# Minibinder mutants against a Lactobacillaceae bacteriocin immunity protein

Target sequence: MSKETDQANVTALLKAISTAFQDPQVQGDADLSALLVKNSKRLSASGDYHKAAADLNQGLRYWGMAHLHGPKVLNDLYQATIDGTRGRAYQRQPTGFDN

Starting binder: SPFSEEEIEDFKRRAAKLVDVVAEKYGLTPKSKDLEVHVMKSKEGPLLSPQVVYYDKDGREVPVFFKLLLGKDKILVYQLNGDEILVN

Backbone model:
Amino acid sequence: MSKETDQANVTALLKAISTAFQDPQVQGDADLSALLVKNSKRLSASGDYHKAAADLNQGLRYWGMAHLHGPKVLNDLYQATIDGTRGRAYQRQPTGFDN
Amino acid sequence: SPFSEEEIEDFKRRAAKLVDVVAEKYGLTPKSKDLEVHVMKSKEGPLLSPQVVYYDKDGREVPVFFKLLLGKDKILVYQLNGDEILVN
Repeated sequence: MSKETDQANVTALLKAISTAFQDPQVQGDADLSALLVKNSKRLSASGDYHKAAADLNQGLRYWGMAHLHGPKVLNDLYQATIDGTRGRAYQRQPTGFDN
Repeated sequence: SPFSEEEIEDFKRRAAKLVDVVAEKYGLTPKSKDLEVHVMKSKEGPLLSPQVVYYDKDGREVPVFFKLLLGKDKILVYQLNGDEILVN
């Protein structure tokens, strides 16, 4: 397992968390805020990308089930928990939806 | 439960069809079509909101939520952030 790849994945996910946390709707949601802070601290302390990504992925899906609307930034954060690739993790990927 | 058994079963039938509509219209592949339906509390009231995770053409996971508010007839098909996915 490459140390450089793991560190890049951690850095990318921390950036995605930081970007999402700048959204006022995220700041105003106690559950989202707690989920992001917990995993930002985990990443910063241990560098365990996979554990943080898995917890964020599950937490975001549960949050989506309980909320009718949410901030757009959550889509990008969700992708950062599954892509693992630099660059692509921070761009909204088109899904082909006509919104 | 604020939803009757009939309402939940009707929702499951209608949502299952929409799962296929989304897959066909957008070229997505459902990871699983199983709908686990639970009554969720939301700020807008009691809510049914099962999810299906799809793979897109690039292999990315796309969660899609099929939502019915108590007292409404229309199933809302939403992305994680609440943007509507057009199905008609």

All structures and binding outcomes here are computer predictions, not measurements.

## Y26D + S42M

This mutant was predicted to bind more weakly than the starting design, the first reference. Binder Tyr26, in the first helix, had rested on target Gly96 and Phe97, whereas Asp26 found no lasting partner. In a binder loop, Met42 reached target Ala66, His67 and Leu68, where serine had only grazed Ala66. The binder also shifted and lost other Phe97 contacts, and neither change could be blamed alone.

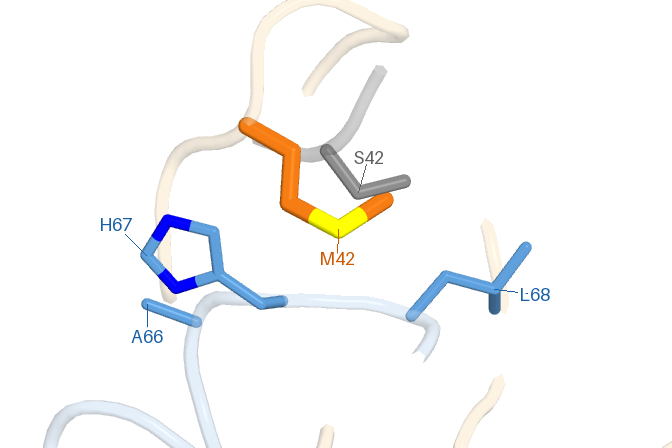
S42M beside target Ala66, His67 and Leu68, with the old side chain gray, the new one orange and target residues blue. The close-ups each come from a single predicted structure, whose polar contacts are dashed; a bond that most other predictions lack is treated as absent in the text.

## Q51L

Q51L made for a better predicted binder and became the reference. On the binder's second strand, Gln51 had lain against target Arg61. Leucine kept that contact and added Met65. A nonpolar side chain probably suited both the methionine and the hydrocarbon stem of the arginine.

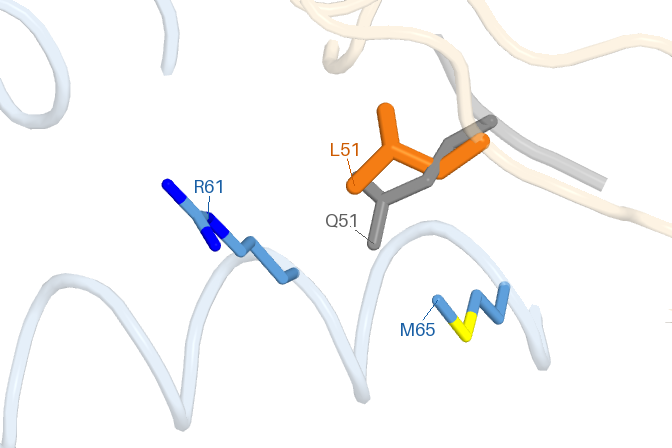
Q51L with target Arg61 and Met65.

## Y55F + F65Y

Computed affinity rose above the reference, and both changes were carried forward. On the binder's third strand, Tyr65 kept phenylalanine's packing against target Gly64 and Met65, while its hydroxyl added a hydrogen bond to the Arg61 backbone. Second-strand position 55 went from no stable contact to brushing target Arg86. The new bond seemed the likelier cause, though it was not isolated.

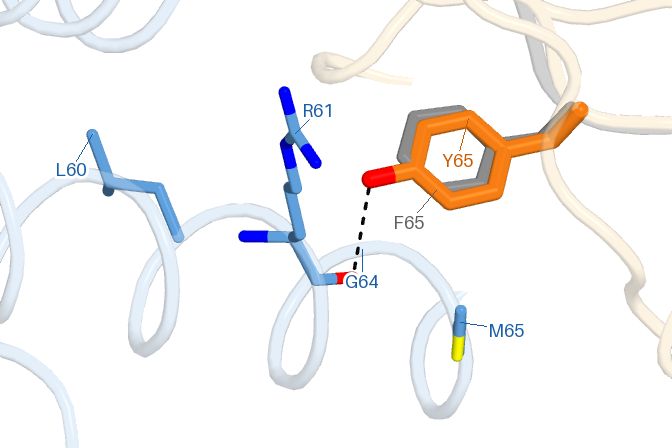
F65Y with target Leu60, Arg61, Gly64 and Met65.

## M40Q + F55M

This mutant tied with the reference on predicted affinity and was not kept. Binder Met40, on the first strand, had covered target Met65 and Ala66, while the more polar glutamine reached only Met65. Met55 lost the faint touch on target Arg86. Neither lost contact appeared essential.

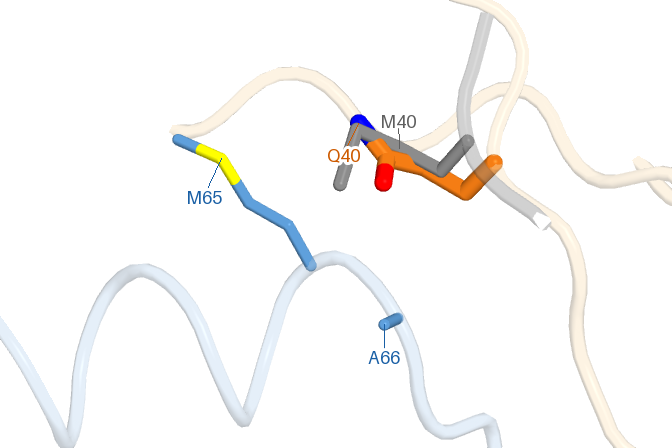
M40Q with target Met65 and Ala66.

## P50A

P50A and the reference were modelled as binding about equally, so the reference stayed. Second-strand Pro50 had no persistent contact, and alanine only skimmed target Met65. Binder His38 gained contact with that methionine as Leu51 lost it, perhaps an even trade.

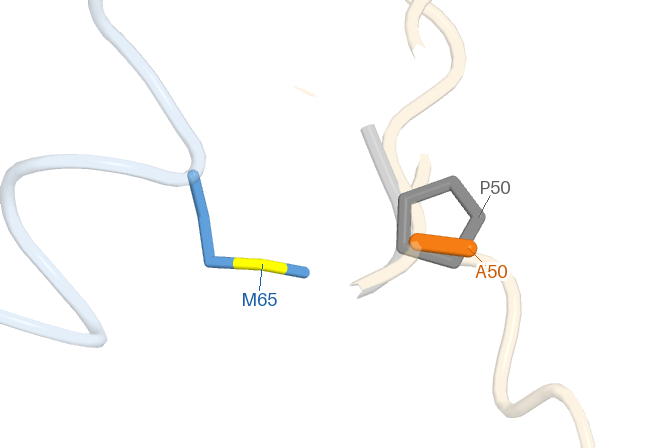
P50A near target Met65, with the old binder laid onto the new pose.

## M40I + S49M

This pair made for a far worse predicted binder. Ser49, on the binder's second strand, had hydrogen-bonded to the backbone of target Met65. Methionine still packed there but had no hydroxyl to make the bond. Branched Ile40 kept target Ala66 and lost Met65. Since the Gln40 mutant had been tolerated, suspicion fell more on position 49.

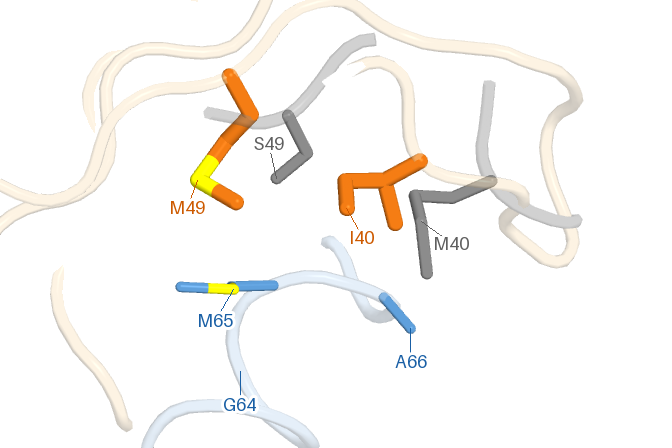
M40I + S49M with target Gly64, Met65 and Ala66.

## L86P

Computed affinity stayed about level with the reference, and the change was dropped. Leu86, in the binder's terminal loop, had only brushed target Asp98, and proline made no lasting contact. This edge of the interface apparently contributed little.

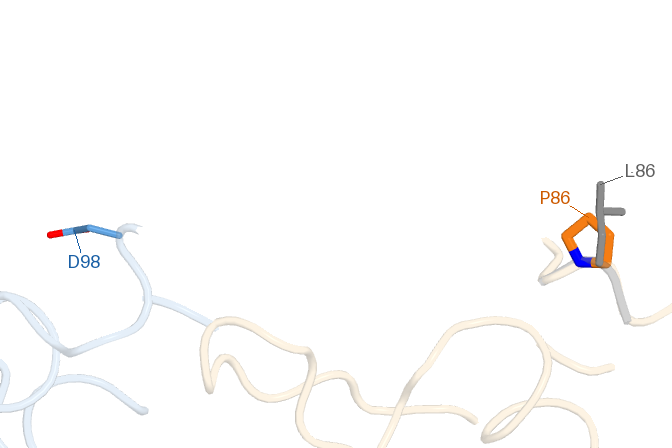
L86P near target Asp98.

## R60W + P63I

This mutant lost heavily to the reference on predicted affinity. Both changes lay on the binder's third strand. Arg60 had packed against target Arg92 and Gln93 and bonded to the Gln93 backbone, while Pro63 had sat against target Tyr78. The mutant could not be placed reliably, so its contacts were unknown. Tryptophan's bulk or the loss of proline's compact ring might have spoiled the fit.

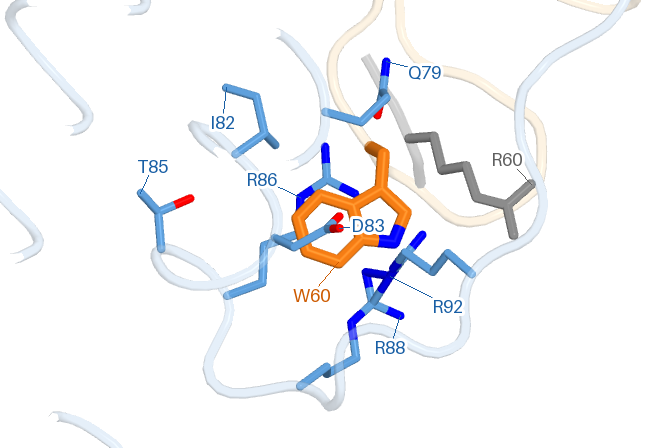
R60W laid onto the earlier design's pose, near target Gln79, Ile82, Arg86 and Arg92.

## S49D + D58N

This mutant was predicted to bind far more weakly than the reference. Binder Asp49 still touched target Met65 but lost serine's bond to its backbone. Loop position 58 had no stable contact as either residue. Like methionine, a charged aspartate cannot donate a hydrogen bond, so both replacements suggested a need for the serine hydroxyl, although neither was tested alone.

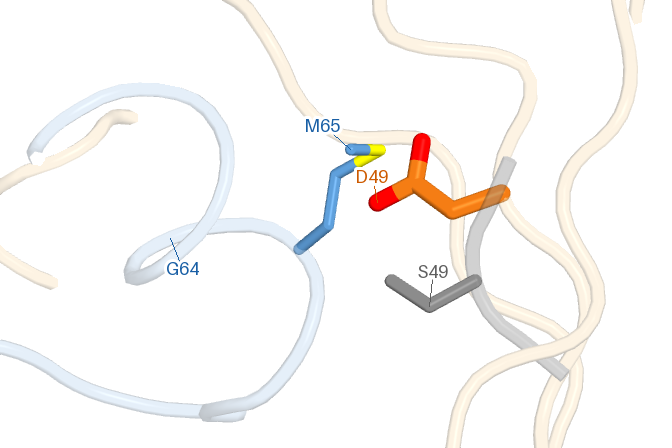
S49D with target Gly64 and Met65.

## E61D

E61D made for a much worse binder in the prediction. On the third strand, Glu61 had formed a salt bridge with target Arg61, hydrogen-bonded to target Tyr78, packed on Ile82 and bonded through its backbone to target Gln79. No trustworthy pose emerged for the mutant. Aspartate keeps the charge but is one carbon shorter, so reach probably mattered.

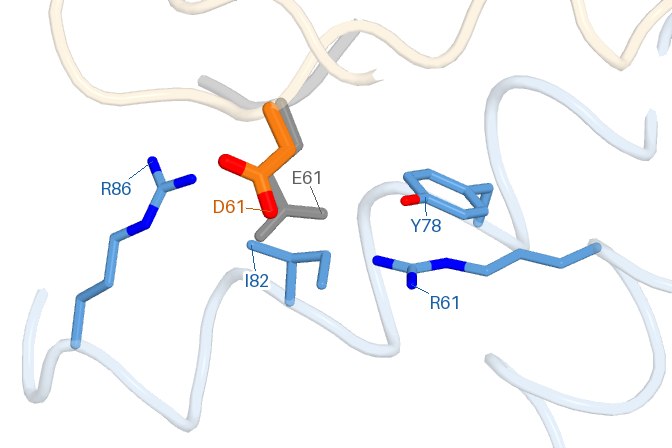
E61D laid onto the earlier design's pose, with target Arg61, Tyr78, Ile82 and Arg86.

## S42W + L80I

Modelled affinity sank far below the reference. Binder Leu80, in a loop, had nestled against target Leu60, Leu74 and Tyr78. Isoleucine, which branches nearer the backbone, exchanged Tyr78 for Asn75. Trp42 reached target His67 and Leu68, and the binder shifted, as it had with Met42. Either bulk at 42 or altered shape at 80 could have been responsible.

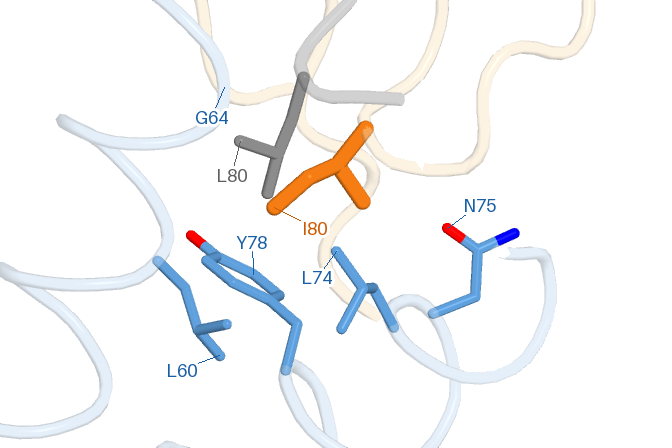
L80I with target Leu60, Gly64, Leu74, Asn75 and Tyr78.

## N81D

N81D lost to the reference by a wide margin on predicted affinity. Binder loop residue Asn81 had made a backbone-to-backbone hydrogen bond with target Gly70 and another hydrogen bond with Asn75. Aspartate still packed against target Lys72 and Asn75, but both bonds were gone. The site seemed to prefer a neutral amide to a similarly sized acid.

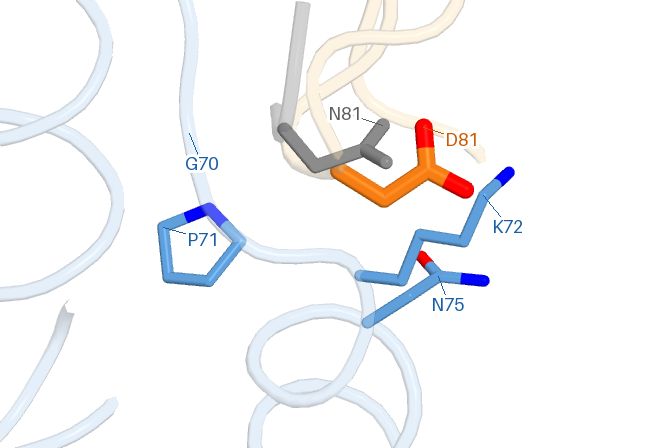
N81D with target Gly70, Pro71, Lys72 and Asn75.

## M40F + R60Q

Predicted binding was about the same as for the reference, which was retained. Binder Phe40 covered target Met65 and Ala66 as methionine had. Gln60 left target Arg92 and Gln93 and hydrogen-bonded to target Gln79 instead, removing a like-charge pairing. Arginine was therefore apparently dispensable at 60.

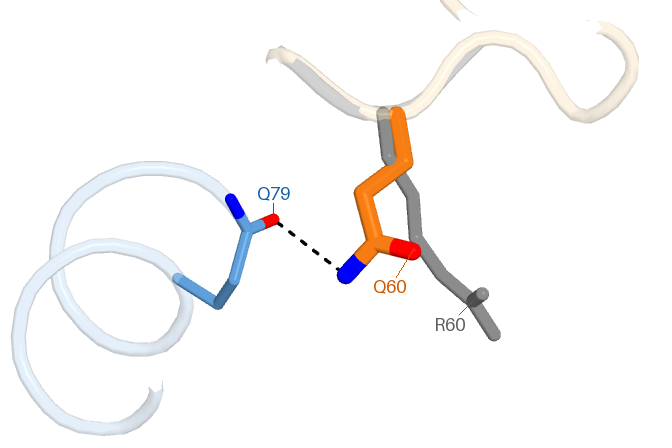
R60Q with target Gln79, with the old binder laid onto the new pose.

## E44L + N81Y

These changes made for a far worse modelled binder. Loop residue Leu44 lay against target Leu68 as glutamate had. Tyr81 reached target Leu60, Trp63 and Leu74 and bonded to the Leu60 backbone, but lost the backbone bond with Gly70. The binder shifted, perhaps to accommodate the ring, though Leu44 could not be ruled out.

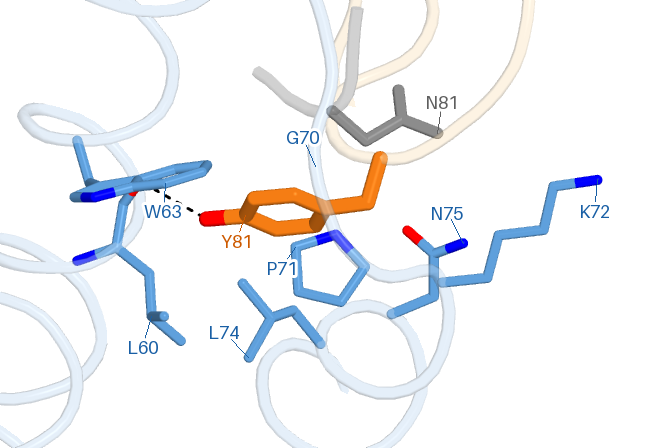
N81Y with target Leu60, Trp63, Gly70, Lys72, Leu74 and Asn75.

## Y26H + K41Q

Expected affinity stayed roughly level, and the reference stood. Binder His26 lost tyrosine's contact with target Phe97, as did binder Leu28 and Val62. First-strand position 41 grazed target Ala66 both before and after. The target's tail thus seemed dispensable, making its loss a doubtful explanation for the Y26D + S42M result.

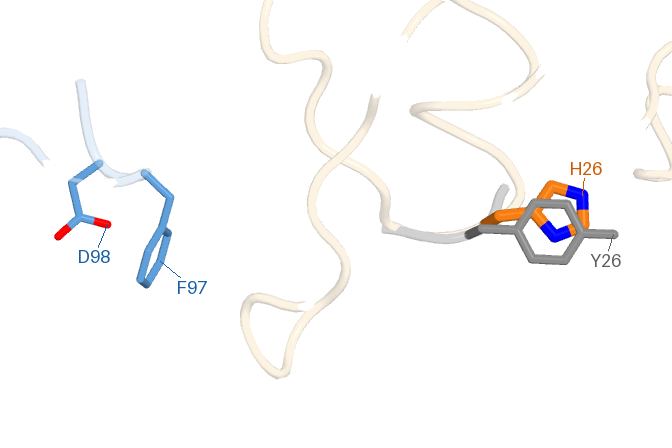
Y26H near target Phe97 and Asp98.

## N81D + E84S

This mutant lost to the reference on predicted affinity, though less severely than N81D alone. Here binder Asp81 kept the bonds to target Gly70 and Asn75 and added a salt bridge with Lys72. Loop residue Ser84 gave up glutamate's slight touch on target Asn99. These contacts did not explain the decline, although binder Glu61 lost its salt bridge. Broken bonds at 81 could not be the whole story, and burying a charge there may have been costly.

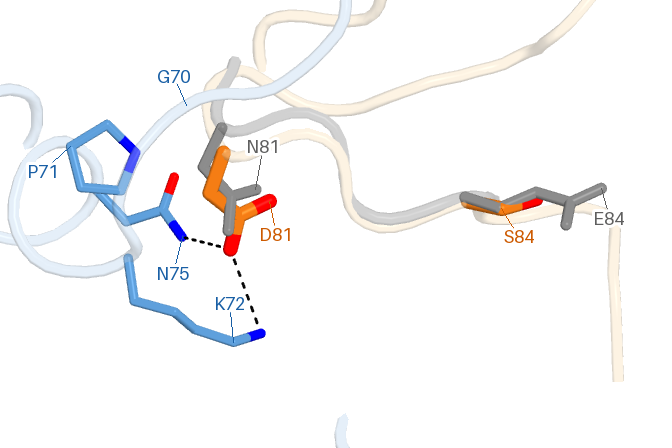
N81D + E84S with target Gly70, Pro71, Lys72 and Asn75.

## P50A + K67F

This mutant was predicted to bind more tightly and became the reference. Third-strand Lys67 had hydrogen-bonded to the backbones of target Gly64 and His67 and touched Leu68. Phenylalanine gave up those bonds and packed against both Met65 and Leu68. Binder Ala50 again only skimmed target Met65. Because P50A alone had been neutral, the gain probably came from the ring covering this nonpolar patch.

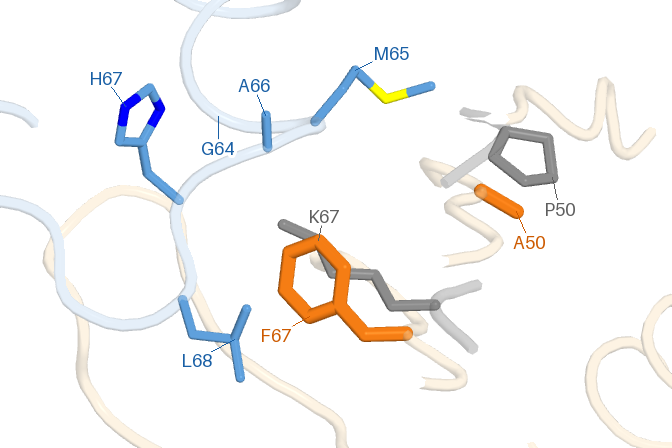
P50A + K67F with target Gly64, Met65, Ala66, His67 and Leu68.

## The final design

The best design carried P50A + Q51L + Y55F + F65Y + K67F. It had a confidently modelled interface and far better predicted binding than the start.

Final binder: SPFSEEEIEDFKRRAAKLVDVVAEKYGLTPKSKDLEVHVMKSKEGPLLSALVVYFDKDGREVPVYFFLLLGKDKILVYQLNGDEILVN

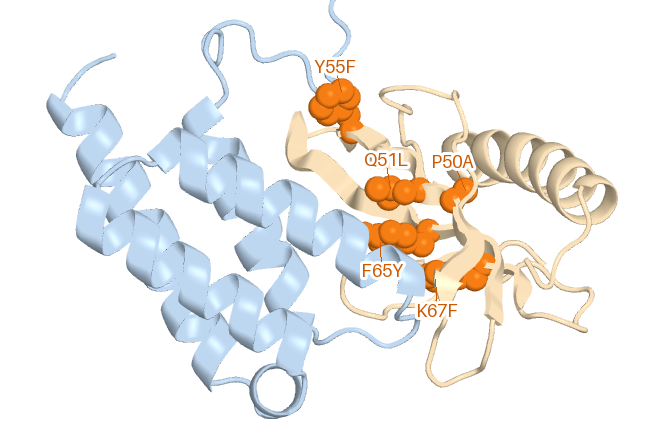
The final complex, with the target pale blue, the binder pale orange and side chains that differ from the start as orange spheres.

## What this target wants

The predictions favored nonpolar and aromatic cover over target Arg61, Gly64, Met65 and Leu68, supplied by binder Leu51, Tyr65 and Phe67. Hydroxyls at binder 49 and 65 bonded to the target backbone there, though their separate contributions were not isolated.

Along the target's next helix, the predictions favored the long acidic Glu61 and the neutral Asn81 on the binder. Binder Pro63 and Leu80 packed against target Tyr78, and mutants replacing either fared badly, always alongside a second change. Binder Asp83 paired with target Lys72 but was never varied.

Binder positions 40, 50, 55 and 86 tolerated some variation, and contact with the target's tail appeared optional. The clearest changes to avoid were aspartate at binder 61 or 81. On evidence from paired changes only, the predictions also disfavored replacing Ser49 or adding bulk at 42, 60 or 81, even where a larger side chain touched more of the target.